Scientist: An arginine on a loop of the target, an AbiEii/AbiGii toxin family nucleotidyl transferase, meets both chains of our antibody Fv.

The target sequence is MEKLSEFIWHMKLERNQIQVLGGSAMVLRGLRLETADIDLYVPTEVCRQMVMTRVYCKMAVKDKPHVMWVVGGVIDARDTKHECDRVINGYPVQSLKSILELKLPLNREKDEKDIQVLREAIARE

The starting binder is VH: EVQLQQSGAELVRPGALVKLSCKASGFTPTVSSTHWVKQRPEQGLELIGWIVEPFGVEIYDPKFQDKASITADTSSNTAYLQLSSLTSEDTAVYYCARIDWDSDEYWGQGTTLTVSS VL: DIKMTQSPSSMSASLGESVTITCKASRDVDGYISWYQQKPWKSPKTLIYYADELADGVPSRFSGSGSGQDYSLTISSLESDDTATYYCLQVASEHETFGSGTKLELK

The two are predicted to dock like this:
Amino acid sequence: MEKLSEFIWHMKLERNQIQVLGGSAMVLRGLRLETADIDLYVPTEVCRQMVMTRVYCKMAVKDKPHVMWVVGGVIDARDTKHECDRVINGYPVQSLKSILELKLPLNREKDEKDIQVLREAIARE
Amino acid sequence: EVQLQQSGAELVRPGALVKLSCKASGFTPTVSSTHWVKQRPEQGLELIGWIVEPFGVEIYDPKFQDKASITADTSSNTAYLQLSSLTSEDTAVYYCARIDWDSDEYWGQGTTLTVSS
Amino acid sequence: DIKMTQSPSSMSASLGESVTITCKASRDVDGYISWYQQKPWKSPKTLIYYADELADGVPSRFSGSGSGQDYSLTISSLESDDTATYYCLQVASEHETFGSGTKLELK
């Protein structure tokens, strides 16, 4: 999460302008200890500026609504909003149901533990 | 005022290696990219690639993947373009350009490289 | 890779006229186009970002427009100082490509 704070500072963003998604959202919610990448929503104008200034290491252009920008190999930024139901450390955080909805169609073995944790957490709500 | 000062003209033999420099001054510390552009005599512009600081991310056009190496020294605020296995096709003016997160793009004055047998 | 077809390759125009230079991308680039001016023996100068946003210090007689695959640079009220070669650049992909350039001369 220190890298997220550095990203926000360098890009001159406010914490409430972004959303913390996926595995990073699970870390903030206390459902995981750590994550390798930090998945974010950022505003479309920030993504535009990242492209025009070339602030990225790899650009995975899959679809215009879901363009992902990778900064320093740690931050995966995109301009598609997701459902958020909490604010943690000033960051809007993706809801458990929304995280689960994104992981289920991927059908990846690496997600199986996260999916189990998410289902259990949703059941306790 | 931001300025980009490129290194002086180079006259080299085929097969040699050269390292060109691009020093920025008058900048504020922030995320930035420096990109390199090749222009052959009376030809258009070609992008070689760029480097993003402070992250050290390098991107190359496939045409230059085995020809060019882009590096930067953050402490001296200098970017470098290294060209290897030089041929007459590498004779060109090489420009650097820099853009910071919230500034306009600035261009260096260009470095003329001549590869002559 | 995205190919940029720039036209015309050269043109002559009189002081005070308006001219339009076009770039067509081989696919939709969503406004990720920059425009550059290069005077003889000088480095390029950035004129326009993101299809229509003027860089600082660029006179308002320069304007950009377009969407999708089709983009234009318009220079109104031409001045002798506008004699230059103009280039577009698509920045939509990692393999950024320039147009071939348009050489503009004032009569």
């Amino acid at each position: 999460m220190e890298k997220l704070s550095e990203f926000i500072w360098h890009m001159k963003l406010e914490r409430n302008q972004i959303q913390v998604l996926g595995g990073s959202a699970m870390v903030l919610r206390g459902l995981r200890l750590e994550t390798a990448d930090i998945d974010l929503y950022v505003p479309t104008e920030v993504c535009r500026q990242m492209v025009m200034t070339r602030v990225y290491c790899k650009m995975a252009v899959k679809d215009k609504p879901h363009v992902m920008w990778v900064v320093g190999g740690v931050i995966d930024a995109r301009d598609t909003k997701h459902e958020c139901d909490r604010v943690i450390n000033g960051y809007p955080v993706q809801s458990l149901k929304s995280i689960l909805e994104l992981k289920l169609p991927l059908n990846r073995e690496k997600d199986e533990k996260d999916i189990q944790v998410l289902r259990e957490a949703i059941a306790r709500e | 005022e931001v300025q980009l000062q490129q290194s002086g003209a180079e006259l080299v033999r085929p097969g040699a290696l050269v390292k060109l420099s691009c020093k920025a001054s008058g900048f504020t510390p922030t995320v930035s990219s420096t990109h390199w552009v090749k222009q052959r005599p009376e030809q258009g512009l070609e992008l070689i690639g760029w480097i993003v600081e402070p992250f050290g991310v390098e991107i190359y056009d496939p045409k230059f993947q085995d020809k060019a190496s882009i590096t930067a020294d953050t402490s001296s605020n200098t970017a470098y373009l290294q060209l290897s296995s030089l041929t007459s096709e590498d004779t060109a003016v090489y420009y650097c350009a820099r853009i910071d997160w919230d500034s306009d793009e600035y261009w260096g004055q260009g470095t003329t490289l001549t590869v002559s047998s | 890779d995205i190919k940029m077809t720039q036209s015309p390759s050269s043109m002559s125009a009189s002081l005070g006229e308006s001219v339009t230079i076009t770039c067509k991308a081989s696919r939709d680039v969503d406004g990720y186009i920059s425009w550059y001016q290069q005077k003889p023996w000088k480095s390029p100068k950035t004129l326009i970002y993101y299809a229509d946003e003027l860089a600082d210090g660029v006179p308002s007689r320069f304007s950009g427009s377009g969407s999708g695959q089709d983009y234009s640079l318009t220079i109104s009220s031409l001045e002798s100082d506008d004699t230059a070669t103009y280039y577009c650049l698509q920045v939509a992909s990692e393999h950024e490509t320039f147009g071939s350039g348009t050489k503009l001369e004032l009569k």

Colleague: That is Arg54, numbering sequentially along each chain. Residues without a heavy-chain or light-chain label are the target's. All structures and binding effects here are computed, not measured, and may be mistaken.

Scientist: Heavy-chain Val31 rests on Met11 and Val55, heavy-chain Trp101 lies against Met11, Val46, Gln49, Met50 and Val55, and light-chain Glu96 salt-bridges Arg54. Do heavy-chain V31E and W101H with light-chain E96Q help or hurt?

Colleague: They hurt, in the prediction. The binder shifts: the glutamate meets Trp9, the histidine reaches His10 and Lys12, and the glutamine loses the salt bridge. No single replacement can take the blame.

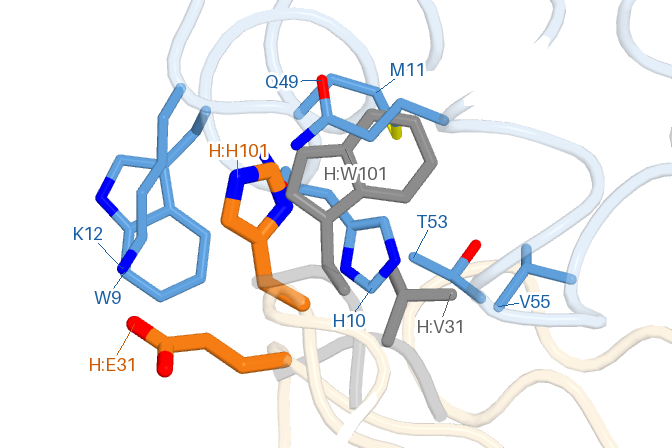
Heavy-chain W101H and V31E near Trp9, His10 and Met11, with old side chains gray, new ones orange and target residues blue. Here and below, any dashes link polar atoms that lie close in one sampled model; the text follows the consensus of the predictions, so the two can differ.

Scientist: Heavy-chain Trp101 also hydrogen-bonds to Met11 and Gln49. If W101H were the only difference from the parent sequence, would binding remain the same?

Colleague: No, it is predicted to decrease. No reliable pose emerges. In this setting, the smaller ring probably cannot replace tryptophan's broad hydrophobic contact.

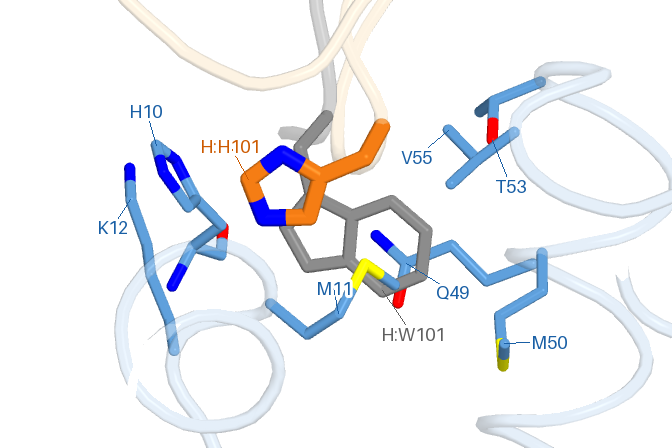
Heavy-chain W101H with Met11, Gln49 and Met50.

Scientist: Light-chain Ser93 grazes Tyr56. Would you expect S93T to loosen the binder's hold?

Colleague: No, the predicted hold is about the same. Threonine also just brushes Tyr56, so its extra methyl seems to add little.

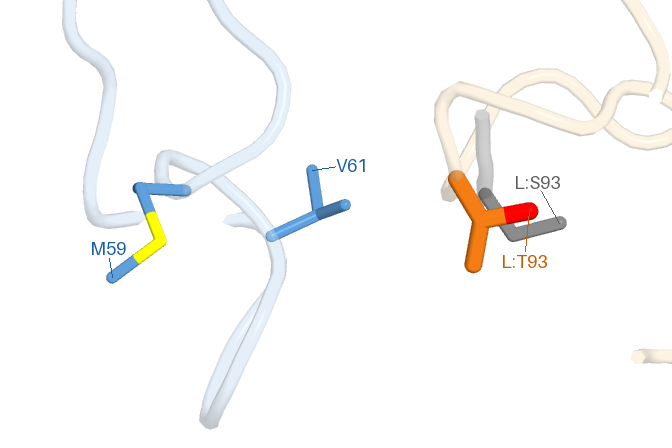
Light-chain S93T with Met59 and Val61.

Scientist: Light-chain Ala92 skims Met59. How would A92L change the interaction?

Colleague: It likely wouldn't change it. Leucine reaches Val61, but heavy-chain Asp102 loses its packing against Lys12, perhaps offsetting the gain.

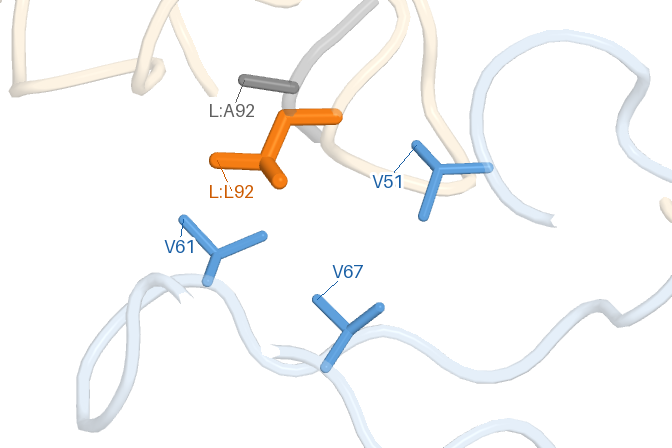
Light-chain A92L with Val51, Val61 and Val67.

Scientist: Light-chain Asp30 only brushes Lys64. Can you tell me whether D30E damages the interface?

Colleague: Predicted binding holds. Glutamate keeps the charge and grazes Pro65 and His66, though two hydrogen bonds to Arg54 disappear elsewhere. The starting sequence remains the parent.

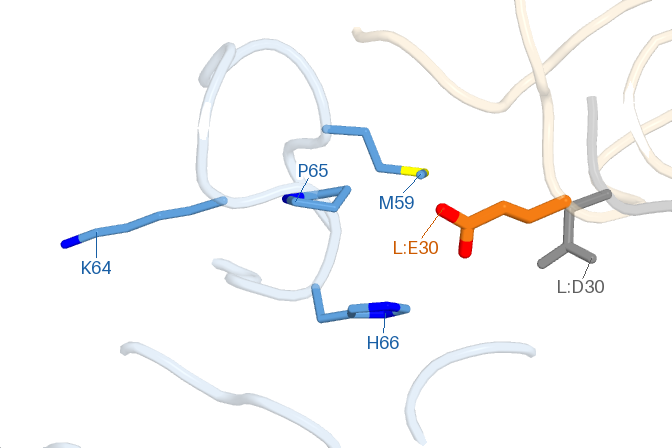
Light-chain D30E with Lys64, Pro65 and His66.

Scientist: Heavy-chain Pro54 has no lasting contact, heavy-chain Trp101 covers the Met11 patch, and light-chain Glu96 pairs with Arg54. Do heavy-chain P54I and W101H with light-chain E96Q help or hurt?

Colleague: They help, by the prediction, and this design becomes the parent sequence. The isoleucine and histidine both lie against His10, and heavy-chain Ser32 gains a hydrogen bond to it. The histidine also meets Lys12, while the glutamine just grazes Arg54 and Tyr56. Gathering around His10 may outweigh the lost salt bridge. Since W101H alone fares worse, context matters, but no replacement earns individual credit.

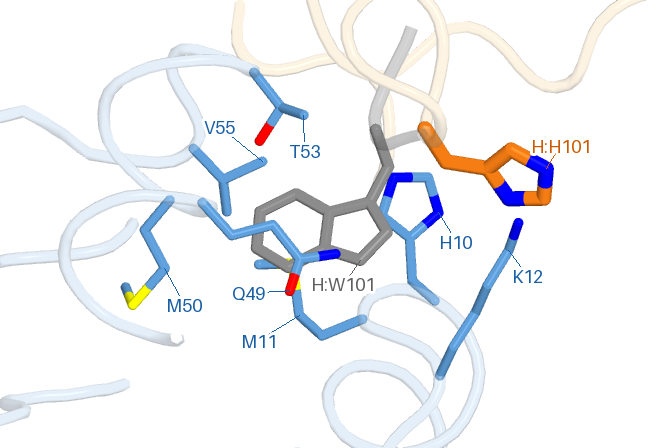
Heavy-chain W101H with His10, Met11 and Lys12.

Scientist: Heavy-chain Ile54 now touches His10, heavy-chain Ile59 touches Cys57, and light-chain Ser93 grazes Tyr56. With heavy-chain I54Y and I59A plus light-chain S93G, would binding stay the same?

Colleague: No, predicted binding drops sharply. The tyrosine merely skims Glu6, the alanine and glycine make no lasting contact, and heavy-chain Ser32 loses His10 and Thr53. Lost packing is a plausible cause, though the three effects cannot be separated.

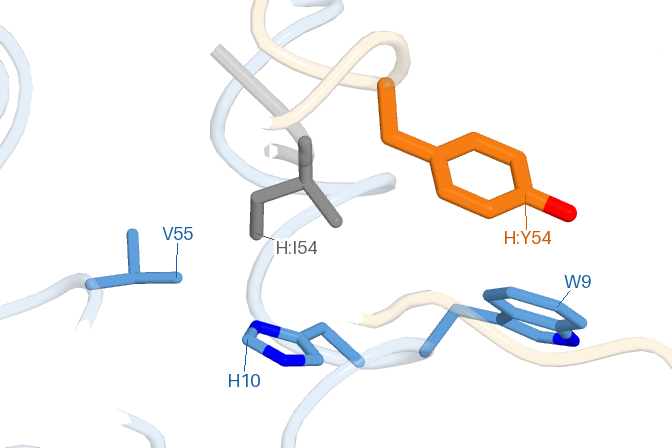
Heavy-chain I54Y with Trp9, His10 and Val55.

Scientist: Light-chain Val91, in CDR-L3, sits against Arg54, and its backbone hydrogen-bonds to Tyr56. Would you expect V91S to loosen the hold?

Colleague: Yes, the modelled hold loosens greatly, leaving no dependable pose. Serine could still make the backbone bond, so the loss probably involves valine's nonpolar bulk against the arginine.

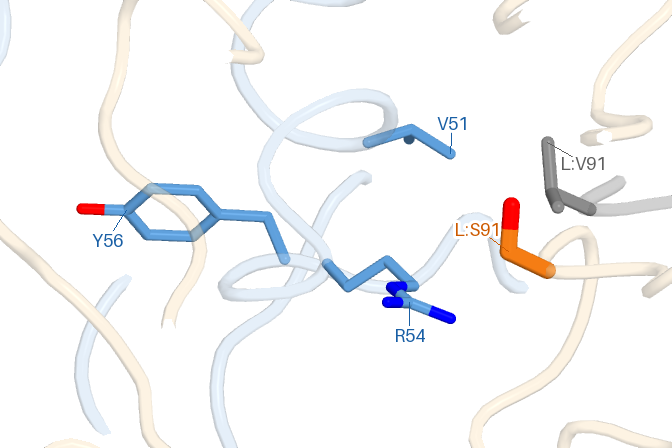
Light-chain V91S with Val51, Arg54 and Tyr56.

Scientist: Heavy-chain Thr30, in CDR-H1, is only fleetingly in contact with Trp9 and His10. How would T30I change the interaction?

Colleague: It is predicted to strengthen it, and it joins the parent sequence. Isoleucine settles against Trp9, where a larger, nonpolar side chain probably suits the indole ring better than a hydroxyl does. Heavy-chain Trp50 also gains packing on Arg54.

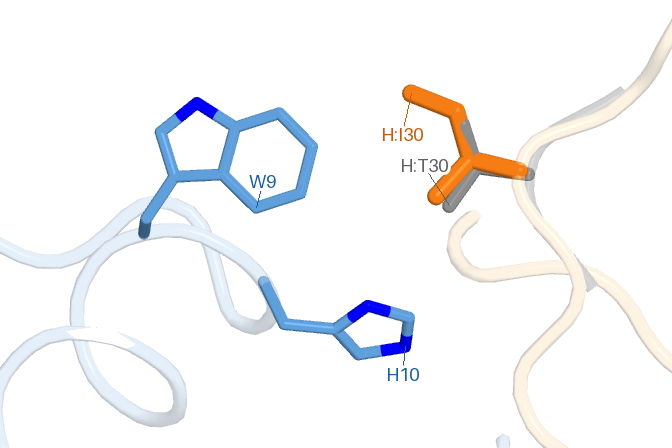
Heavy-chain T30I with Trp9 and His10.

Scientist: Heavy-chain Ser33 touches Arg54 and heavy-chain Ser103 touches Met52. Light-chain Asp30 now salt-bridges Lys64 and hydrogen-bonds to His66. Do heavy-chain S33T and S103F with light-chain D30Y damage the interface?

Colleague: Yes, binding likely suffers. The threonine bonds to the Thr53 backbone and the phenylalanine covers Gln49, Met52 and Thr53, but the tyrosine only brushes Lys58. Losing aspartate's polar pairings, along with heavy-chain Trp50's contacts to Tyr56 and Cys57, may outweigh those gains.

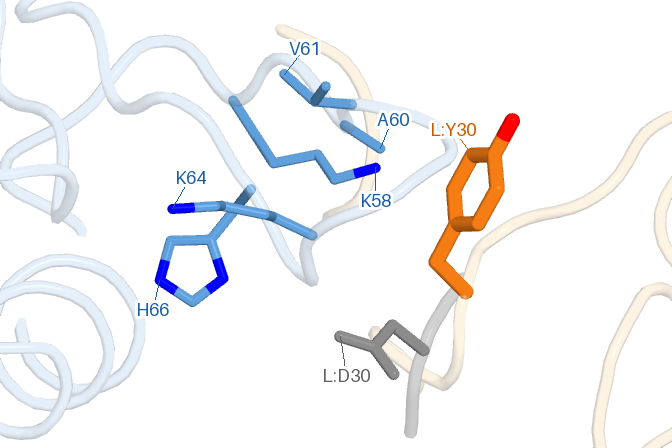
Light-chain D30Y with Lys58, Lys64 and His66.

Scientist: Heavy-chain Ser32 hydrogen-bonds to His10 and lies against Thr53. Does S32V help or hurt?

Colleague: It hurts badly in the prediction. Valine touches Thr53 and Val55 but has no hydroxyl for His10, and heavy-chain His101 loses its packing there too. New backbone bonds elsewhere apparently cannot replace that anchor.

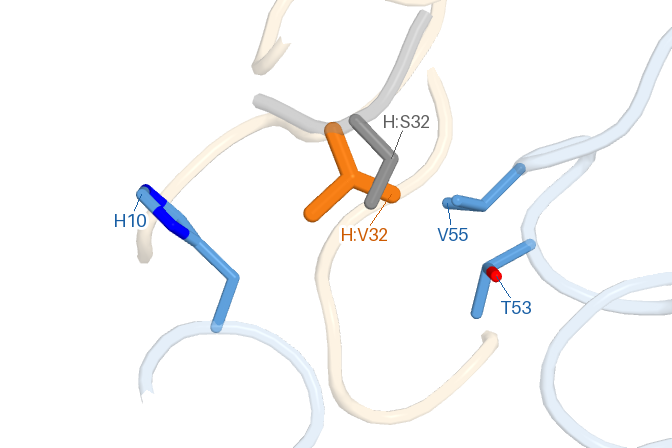
Heavy-chain S32V with His10, Thr53 and Val55.

Scientist: Heavy-chain Val31 grazes His10, heavy-chain Ser33 meets Arg54, and light-chain Ser93 skims Tyr56 and Cys57. With heavy-chain V31E and S33T plus light-chain S93T as the only differences, would binding remain the same?

Colleague: No, it is expected to fall steeply. With no trustworthy pose, there are no contacts to say which replacement is responsible.

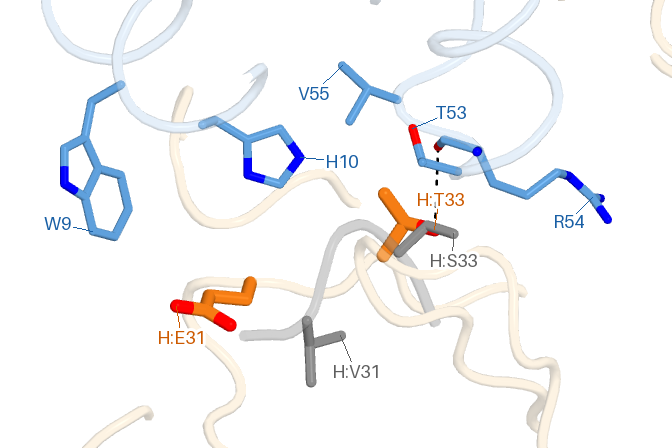
Heavy-chain S33T and V31E with His10, Thr53 and Arg54.

Scientist: Given heavy-chain Val31's slight contact with His10, would you expect V31E alone to loosen the hold?

Colleague: Yes, the predicted hold is far looser. Glutamate finds no steady partner, the binder shifts, and heavy-chain His35 and Trp50 lose their packing on Arg54. A charge may be costly to accommodate here, which would fit both earlier designs containing it.

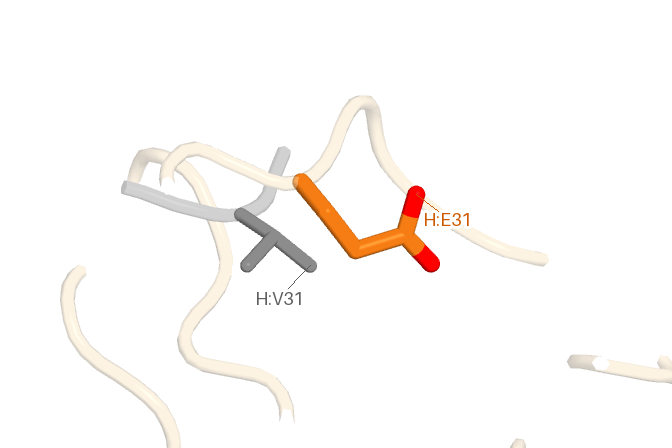
Heavy-chain V31E, with no target residue near enough to draw.

Scientist: Heavy-chain Phe55, in CDR-H2, nestles among Lys3, Phe7, Val70, Val74 and Ile75. How would F55W change the interaction?

Colleague: It would weaken it greatly, according to the prediction. Tryptophan hydrogen-bonds to Glu6 but leaves Phe7 and Val70, and the binder moves, breaking heavy-chain Ser32's bond to His10. The larger ring probably fits this mostly hydrophobic patch poorly.

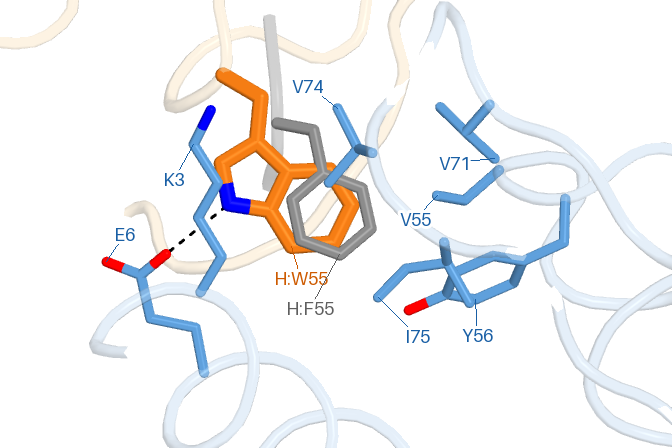
Heavy-chain F55W with Lys3, Glu6, Val74 and Ile75.

Scientist: Heavy-chain Asp100, in CDR-H3, hardly reaches Thr53. Can you tell me whether D100S damages the interface?

Colleague: Yes, binding likely suffers. Serine makes no lasting contact, and little else changes, so the contacts don't explain it. Aspartate might support the loop's shape.

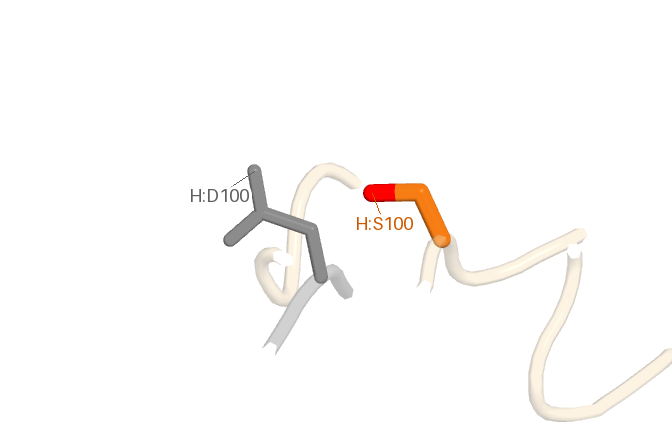
Heavy-chain D100S, with no target residue close enough to show.

Scientist: Which design comes out best?

Colleague: The one carrying heavy-chain T30I, P54I and W101H with light-chain E96Q. Its predicted binding is far better than the start's, with moderate confidence in the interface.

Its sequence is VH: EVQLQQSGAELVRPGALVKLSCKASGFTPIVSSTHWVKQRPEQGLELIGWIVEIFGVEIYDPKFQDKASITADTSSNTAYLQLSSLTSEDTAVYYCARIDHDSDEYWGQGTTLTVSS VL: DIKMTQSPSSMSASLGESVTITCKASRDVDGYISWYQQKPWKSPKTLIYYADELADGVPSRFSGSGSGQDYSLTISSLESDDTATYYCLQVASEHQTFGSGTKLELK

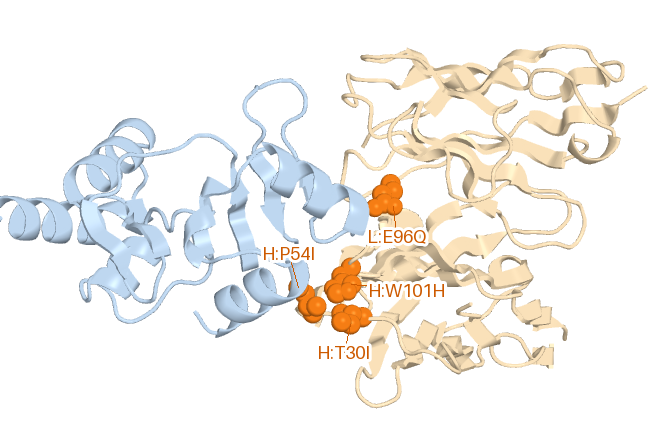
The final complex, with the target pale blue, the binder pale orange and side chains that differ from the start as orange spheres.

Scientist: So what does this target want from a binder?

Colleague: The predictions favor nonpolar side chains of fitting size: heavy-chain Ile30 on Trp9, heavy-chain Phe55 beside Phe7, and light-chain Val91 on Arg54, alongside heavy-chain Trp50. His10 is best served by the small hydrogen-bonding heavy-chain Ser32, accompanied by heavy-chain Ile54 and His101, a pair favored together with light-chain Gln96. Acidic side chains meet the basic ones in the final model: heavy-chain Asp102 with Lys12, light-chain Asp30 with Lys64, and light-chain Glu53 with Arg48.

The predictions argue against glutamate at heavy-chain 31, valine at heavy-chain 32, tryptophan at heavy-chain 55, and serine at heavy-chain 100 or light-chain 91. Added contacts are not favored when they cost the hold on His10.